The site on the lipopolysaccharide core biosynthesis protein rfaY, from Enterobacteriaceae, posed a problem of mixed chemistry. Its strands carried aliphatic and aromatic side chains close to acidic and basic ones, so a binder had to cover nonpolar surface while accommodating the charges around it.

Target sequence: MHKKDYYENLIYQTDRVRGEGIQSINDYFLLAERKTLNFAHYYIMLIEYIEGVGLNEYLEISEDLKDQLSESIKELHQHGMVSGDPHKGNFIVSEKGLRLIDLSGKKTTAVLKAKDRIDLERHYNIKNELKDFGYTYLIFKKKIKKVIRDVKVKLGLKSK

Starting minibinder, 64 residues: MSVNDNKKEIPGALYPKIDKMSDEDFEKLVSILVDFFNKSDPTKITKESVRQMLKDAGVIEVED

Folding the sequences together gives this model.
């Protein structure tokens, strides 16, 4: 994916999903691009500042907060977006509730949704109860990547 | 080239049609933004306040 397309899709999908009623995700105020004539490629992106406490600052995350987190991701998926990296630093407990930042600008797929759910289990011990085709594909892909890496190591080949 | 094309690309987003800004305009924008944020309470910045600031600075055109 071209980087310009990624950020433009992120902002477009964010505006759409927020307009559909999901205001827990961060907003965007500006995307500017410098000319590419010199092959230098610079962007300016203004992003909503969210005041609150990041989940990475919590010693323990309550079950109620885990439920809110899980429901927020499920709701996001239902509206055709994914987090892409739902670690503790991407959730902020604000005065208006739980907020989500740093979402993915990639085209949403069942595989990307499954990746979010696997990451929720890894980061928060939130059980993934949906073992759909996207989940199965990711599990198989991880196994195949490990086998290929092990073969390359045995043969002295560098992986890329 | 058309102003209308710039205004149709992202629904609800406040961004000027500024694909391929000149180096001079890009550096001017950086300076404007730095000054704006140095003088602002970040919790009170909104999409509309950014849009208005850009209009006042001549970065984006005054359109309804």
């Amino acid at each position: 994916m071209h980087k310009k397309d990624y950020y433009e899709n992120l902002i477009y999908q964010t505006d759409r999903v927020r307009g559909e009623g999901i205001q827990s995700i961060n907003d965007y105020f500006l995307l500017a691009e410098r000319k590419t004539l010199n092959f230098a490629h610079y962007y300016i992106m203004l992003i909503e500042y969210i005041e609150g406490v990041g989940l990475n600052e919590y010693l323990e995350i309550s079950e109620d907060l885990k439920d809110q987190l899980s429901e927020s991701i499920k709701e996001l998926h239902q509206h055709g977006m994914v987090s892409g990296d739902p670690h503790k630093g991407n959730f902020i407990v604000s005065e208006k509730g739980l907020r989500l930042i740093d979402l993915s600008g990639k085209k949403t797929t069942a595989v990307l949704k499954a990746k979010d759910r696997i990451d929720l289990e890894r980061h928060y011990n939130i059980k993934n109860e949906l073992k759909d085709f996207g989940y199965t594909y990711l599990i198989f892909k991880k196994k195949i990547k490990k086998v290929i890496r092990d073969v390359k190591v045995k043969l002295g080949l560098k992986s890329k | 080239m058309s102003v209308n094309d710039n205004k149709k690309e992202i629904p609800g987003a406040l961004y000027p049609k500024i694909d391929k800004m000149s180096d001079e305009d890009f550096e001017k924008l950086v300076s404007i933004l730095v000054d704006f944020f140095n003088k602002s309470d970040p919790t009170k910045i909104t999409k509309e306040s950014v849009r208005q600031m850009l209009k006042d600075a001549g970065v984006i055109e005054v359109e309804d």

All structures were computed, and every effect on binding was judged from a predicted interface, with nothing measured. Each candidate was made from the incumbent, the best design up to that point, and all changes were in the binder.

## Candidate 1

Tyr15Met/Lys47Ala was predicted to bind about as tightly as the starting design, which remained the incumbent. Tyr15 had rested against target Leu31, and methionine also reached Ile11, Phe29 and Leu30. Ala47 still touched target Phe29 but lacked the lysine's salt bridges to Asp15 and Asp27, while binder Glu27 gained one to target Arg34. Gains and losses may have cancelled.

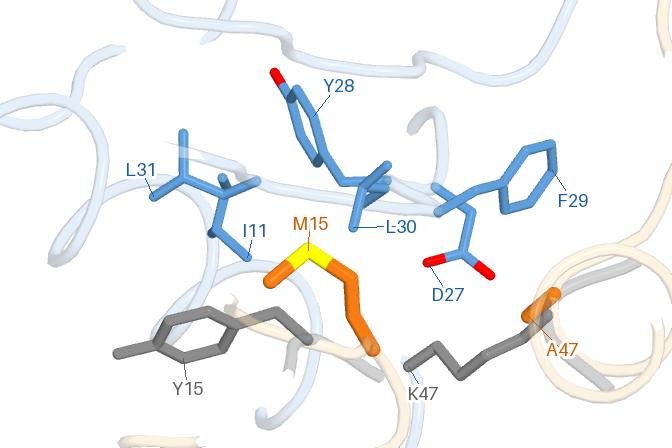
Tyr15Met/Lys47Ala near target Ile11, Asp27, Phe29 and Leu31, with old side chains gray, new ones orange and target residues blue. Throughout, dashed lines are the polar contacts of just the one model drawn; the text counts only contacts that most of the models share.

## Candidate 2

Leu54Ser weakened predicted binding and was dropped. Leu54, in the binder's second helix, had lain against target Leu30. The serine variant could not be placed reliably, so the likely cause, a small polar group leaving nonpolar surface uncovered, remained an inference.

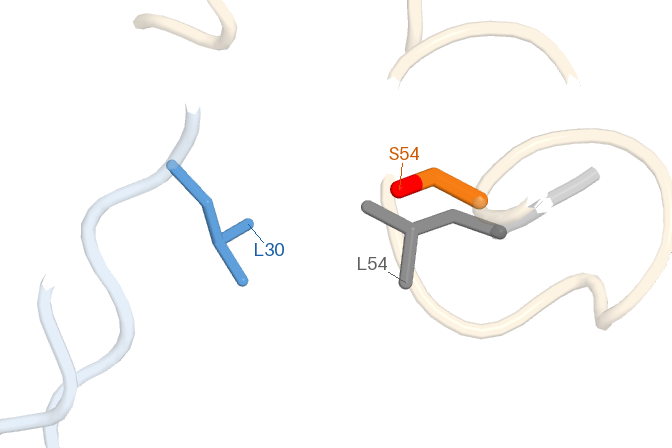
Leu54Ser beside target Leu30.

## Candidate 3

Phe26Tyr left predicted binding essentially unchanged and was not kept. The ring, in the first helix, still met target Arg34, Tyr42 and Ile44, but no longer Glu33 or Tyr43. The added hydroxyl seemed to be tolerated without offering any advantage.

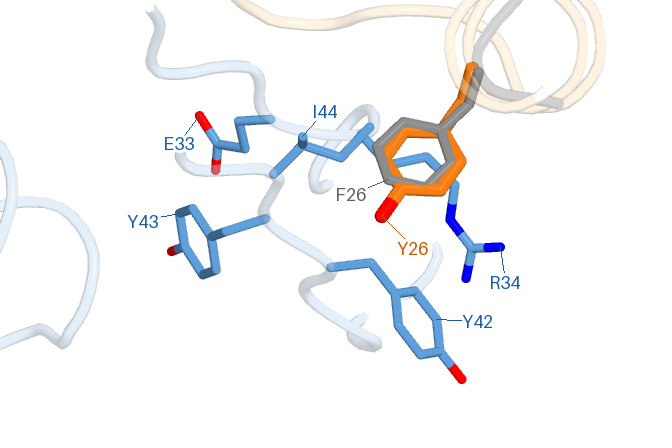
Phe26Tyr among target Glu33, Arg34, Tyr42, Tyr43 and Ile44.

## Candidate 4

Ile18His/Leu54Ser was predicted to bind more weakly, and the incumbent stood. Both changes put polar groups at nonpolar contacts, those of loop residue Ile18 with target Ala32 and of Leu54 with target Leu30. No dependable pose emerged. Because Leu54Ser was unfavorable alone, the histidine's part was unclear.

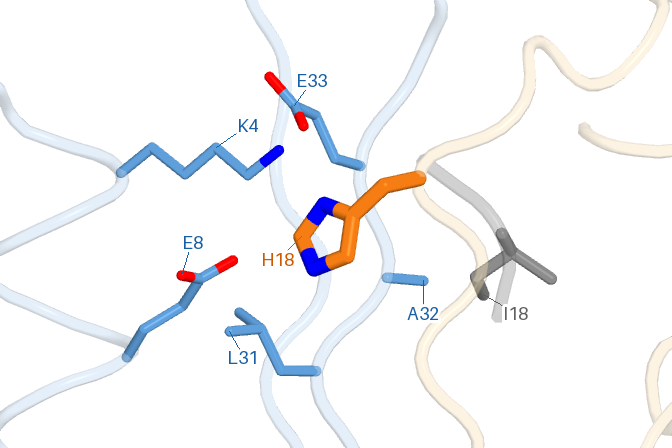
Ile18His overlaid on the earlier pose, near target Leu31, Ala32 and Glu33.

## Candidate 5

With Pro16Leu, the design was predicted to bind more tightly and became the incumbent. Proline, in the binder's second strand, had only grazed target Leu30 and Leu31. Leucine settled against target Leu30 and Ala32, and its backbone hydrogen-bonded to those of Leu31 and Glu33. Proline lacks an amide hydrogen, so the change probably improved strand pairing as well as nonpolar contact.

The pose also shifted. Binder Ile10 reached target Glu8 and Tyr12, and binder Leu14 paired with the backbone of target Phe29. Binder Ile18 left target Ala32, and binder Lys20 lost its backbone bond to target Glu33, whose charge no longer lay close to binder Asp19.

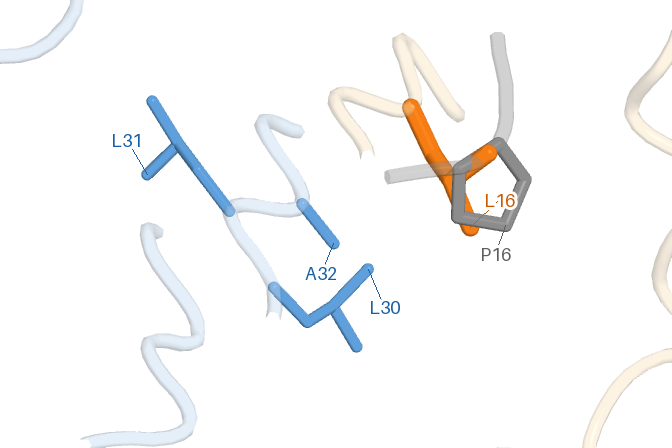
Pro16Leu with target Leu30, Leu31 and Ala32, the old binder overlaid on the new pose.

## Candidate 6

Phe26Val/Thr46Leu made no appreciable difference to predicted binding and was set aside. The smaller valine retained target Arg34 and Tyr42, but both it and binder Leu33 lost target Ile44. Binder Ile18 regained target Ala32, perhaps in compensation. Loop position 46 only brushed target Phe29 with either side chain.

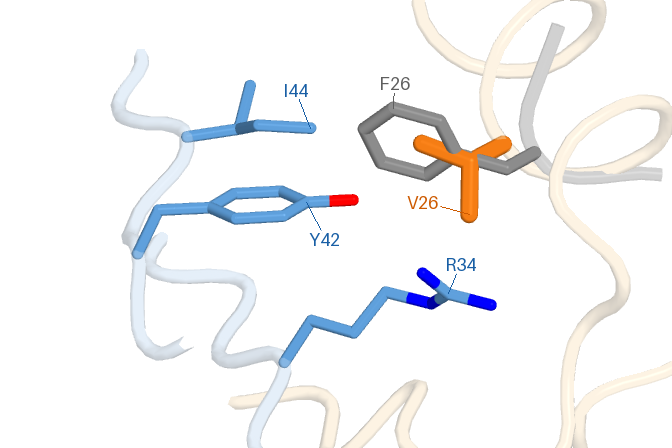
Phe26Val beside target Arg34, Tyr42 and Ile44.

## Candidate 7

Tyr15Arg/Asp19Ala was predicted to bind far more weakly and was discarded. In the incumbent, Tyr15 had hydrogen-bonded to target Glu8 and Glu33 and leaned on Leu31, while loop residue Asp19 bonded to the backbone of target Lys35. An alanine side chain cannot make that bond, but the variant's pose was too uncertain to interpret, and the pair did not separate the two effects.

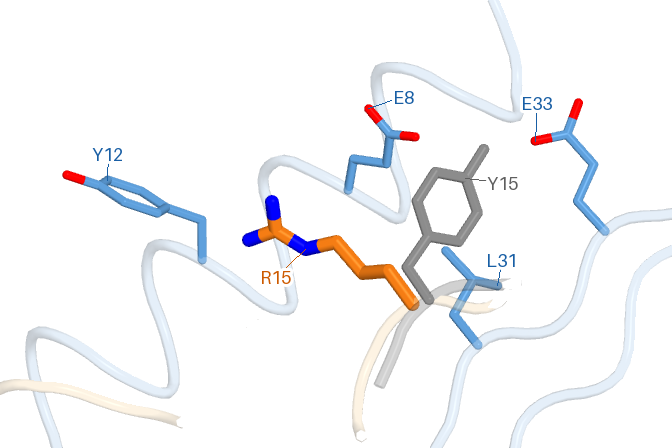
Tyr15Arg near target Glu8, Tyr12, Leu31 and Glu33.

## Candidate 8

For Ile18Leu, predicted binding was about level with the incumbent, which stayed. Leucine preserved the backbone hydrogen bond to target Glu33 and the contact with Arg34, and additionally touched Ala32. The two nonpolar isomers appeared nearly interchangeable here.

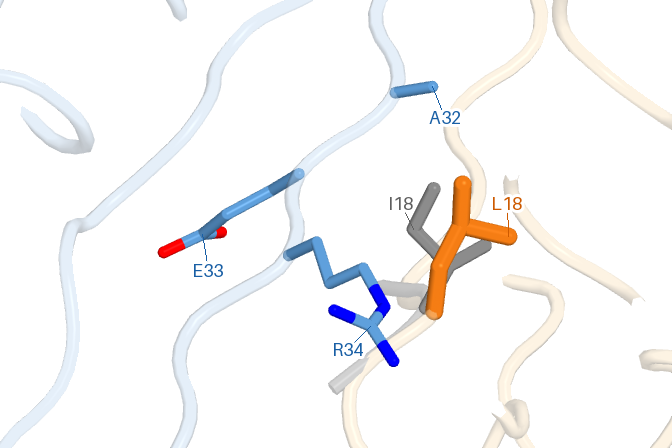
Ile18Leu beside target Ala32, Glu33 and Arg34.

## Candidate 9

Weaker binding was predicted for Leu14Tyr/Leu16Phe, which was not retained. Leu14 had paired with the backbone of target Phe29 and Leu31 and touched Leu30, whereas tyrosine merely skimmed Asp15 and Tyr28. Phe16 lost the leucine's packing against target Leu30 and Ala32, and its backbone partners moved from Leu31 and Glu33 to Phe29 and Leu31. One or both bulky rings may have pushed the strand out of register.

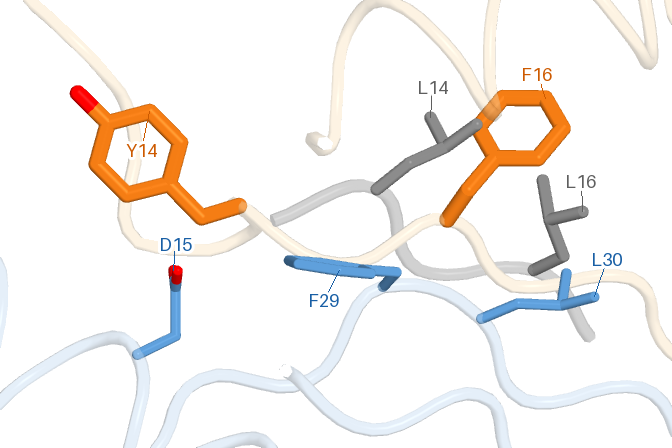
Leu14Tyr/Leu16Phe with target Asp15, Phe29 and Leu30, the old binder overlaid on the new pose.

## Candidate 10

Leu16Ala/Thr43Ile was expected to bind more weakly, leaving the incumbent in place. Alanine kept the backbone bond to target Leu31 but lost that to Glu33, along with the packing against Leu30 and Ala32. Loop residue 43 left target Tyr49 and scarcely reached Glu51. A methyl group was plausibly too small at position 16, although either change could have contributed.

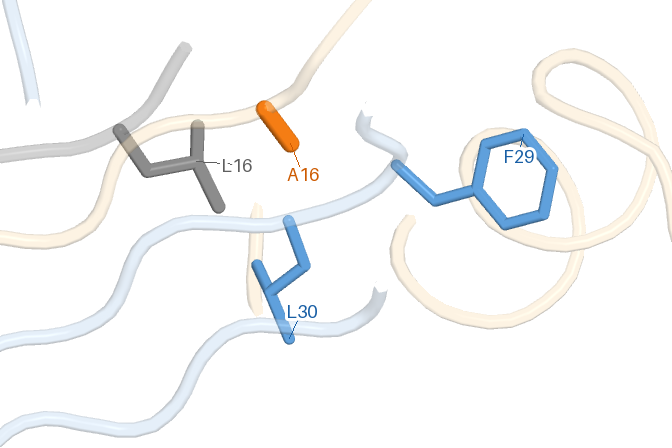
Leu16Ala near target Phe29 and Leu30, with the binders overlaid.

## Candidate 11

Ala13Val/Asp19Lys lowered predicted affinity and was dropped. Ala13, in the second strand, had fitted against target Ile11 and Tyr28, but valine only grazed Asp15. Lys19 gave up the aspartate's bond to target Lys35 and found no steady partner. The pose shifted, and binder Leu14 lost its backbone pairing. Added bulk at 13, a positive charge near the target lysine, or both may have been responsible.

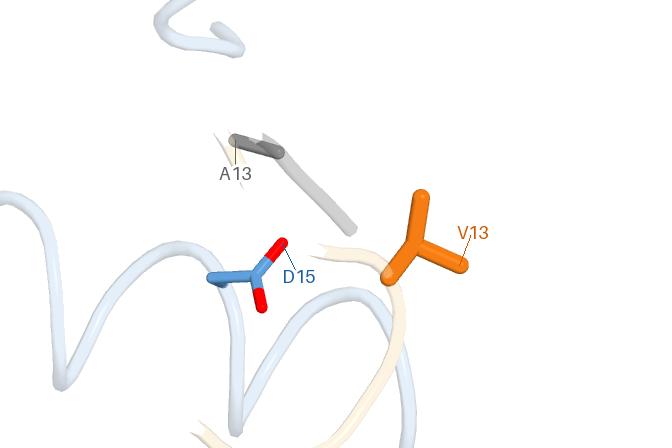
Ala13Val near target Asp15, with the binders overlaid.

## Candidate 12

The Leu33Glu variant was predicted to bind far more weakly and was rejected. Leu33, in the first helix, had pressed against target Ile44, whereas glutamate made only glancing contact with Leu30 and Ile44. Binder Ile10 also left target Tyr12, and binder Lys8 approached the like charge of target Lys4. A carboxylate was probably costly beside nonpolar side chains that could not replace its hydration.

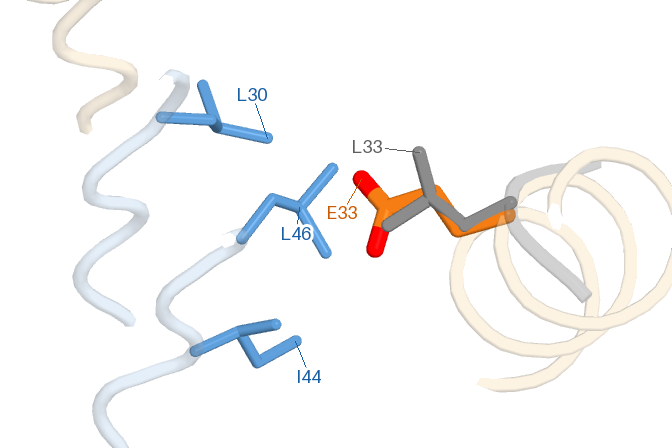
Leu33Glu with target Leu30, Ile44 and Leu46.

## Candidate 13

Pro11Gly/Tyr15Arg was predicted to bind more tightly, and both changes joined Leu16 in the incumbent. Arginine stayed against target Leu31 and replaced the tyrosine's hydrogen bonds to Glu8 and Glu33 with salt bridges, despite lying near target Lys4. Loop residue 11 left target Tyr12 and only brushed Asp15, while binder Leu14 lost target Phe29 and Leu30.

Charge pairing may have outweighed these losses, though the glycine's contribution was not isolated. Arg15 had also appeared in candidate 7, suggesting that the earlier result reflected Asp19Ala or a dependence of arginine on Gly11.

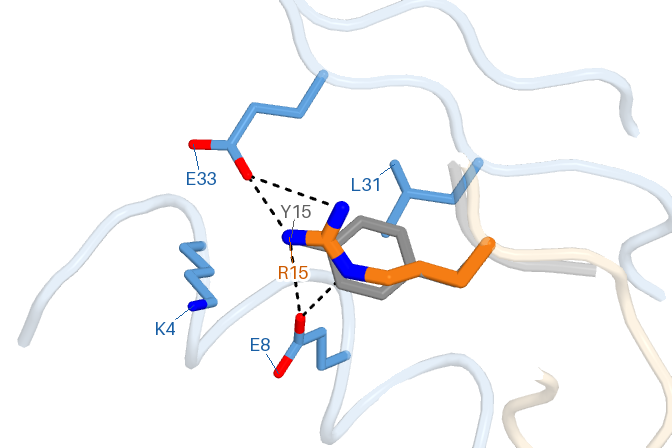
Tyr15Arg among target Lys4, Glu8, Leu31 and Glu33.

## Candidate 14

Much weaker binding was predicted for Ile18Glu, so isoleucine stayed. Glutamate lost the backbone bond to target Glu33 and the contact with Arg34, lying instead against Glu33, acid beside acid. Binder Asp19 and Met21 lost their hydrogen bonds to target Lys35 and Arg34, respectively, suggesting that repulsion had dislodged the loop.

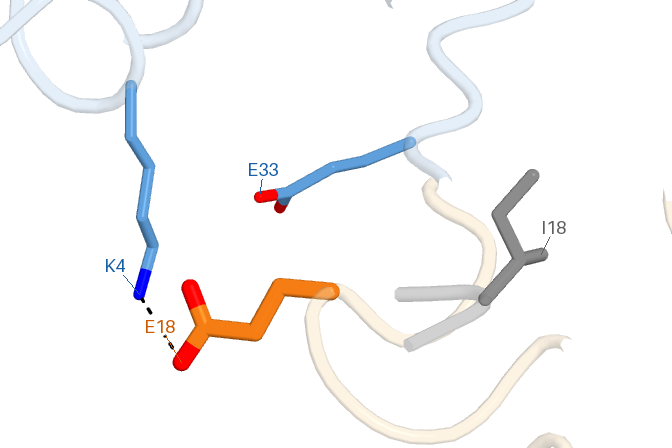
Ile18Glu near target Lys4 and Glu33, with the binders overlaid.

## Candidate 15

Met21Gln/Thr43Asp was predicted to bind far more weakly and was discarded. Loop residue 21 exchanged its backbone hydrogen bond to target Arg34 for contact with target Leu37, and binder Asp19 released target Lys35. Thr43 had rested on target Tyr49 and Glu51, whereas aspartate set a like charge beside Glu51. Repulsion there and the loosened loop were both plausible causes.

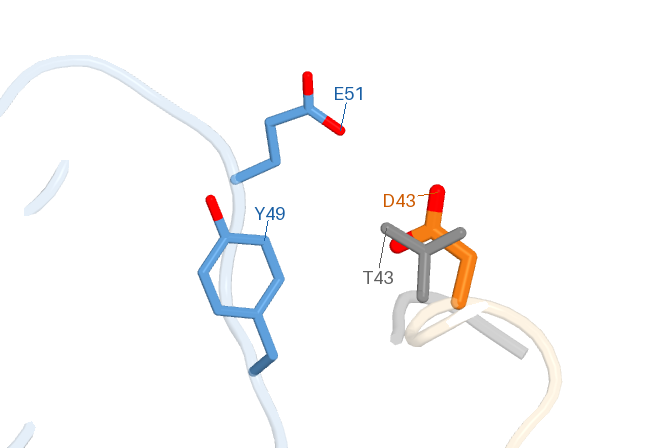
Thr43Asp beside target Tyr49 and Glu51.

## Candidate 16

Ile18Leu/Phe37Leu tightened predicted binding, and both changes were kept. Leu18 maintained the backbone bond to target Glu33 and extended its packing from Arg34 to Ala32 and Glu33. Binder position 37, in the first helix, touched target Leu46 before and after. Ile18Leu alone had been neutral in an earlier incumbent, which hinted at a role for Phe37Leu or the combination, but the contacts did not explain the gain.

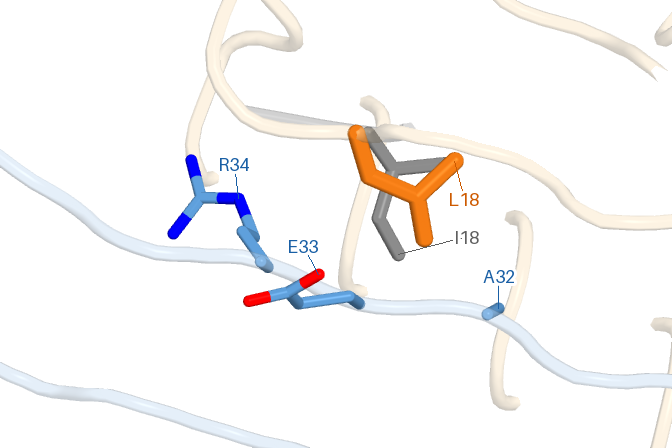
Ile18Leu with target Ala32, Glu33 and Arg34.

## The resulting design and the target's preferences

The best design carried Pro11Gly/Tyr15Arg/Pro16Leu/Ile18Leu/Phe37Leu. It was predicted to bind far more tightly than the start, through a confidently modelled interface.

Final sequence: MSVNDNKKEIGGALRLKLDKMSDEDFEKLVSILVDFLNKSDPTKITKESVRQMLKDAGVIEVED

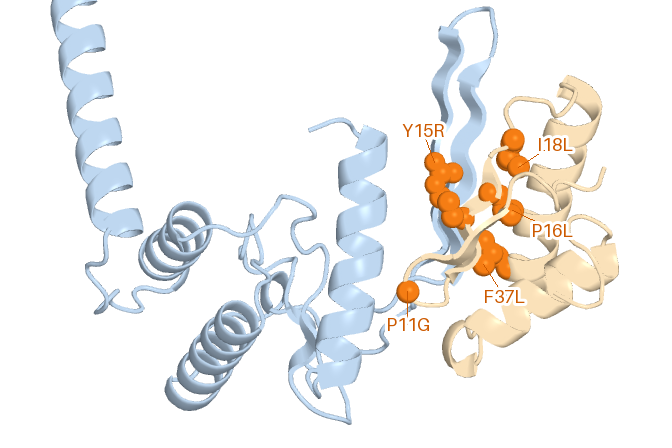
The final complex, with the target pale blue, the binder pale orange and side chains differing from the start as orange spheres.

The predictions favored a binder strand paired with the backbone of target Leu31 and Glu33. Leucine at binder position 16, covering target Leu30 and Ala32, had the clearest support. The favored arrangement also had Leu14 in that strand, Arg15 bridging target Glu8 and Glu33, an aliphatic residue at 18, and Asp19 and Met21 holding the loop to target Lys35 and Arg34, though much of this evidence came from paired changes.

In the binder's helices, the predictions favored leucines at 33, 37 and 54 over the patch formed by target Leu30, Ile44 and Leu46, while position 26 tolerated tyrosine or valine. They disfavored proline at 16, glutamate at 18 or 33, and serine at 54. Less certainly, they also argued against aromatic rings at 14 and 16, alanine at 16, removal of Asp19, and an acid at 43 facing target Glu51.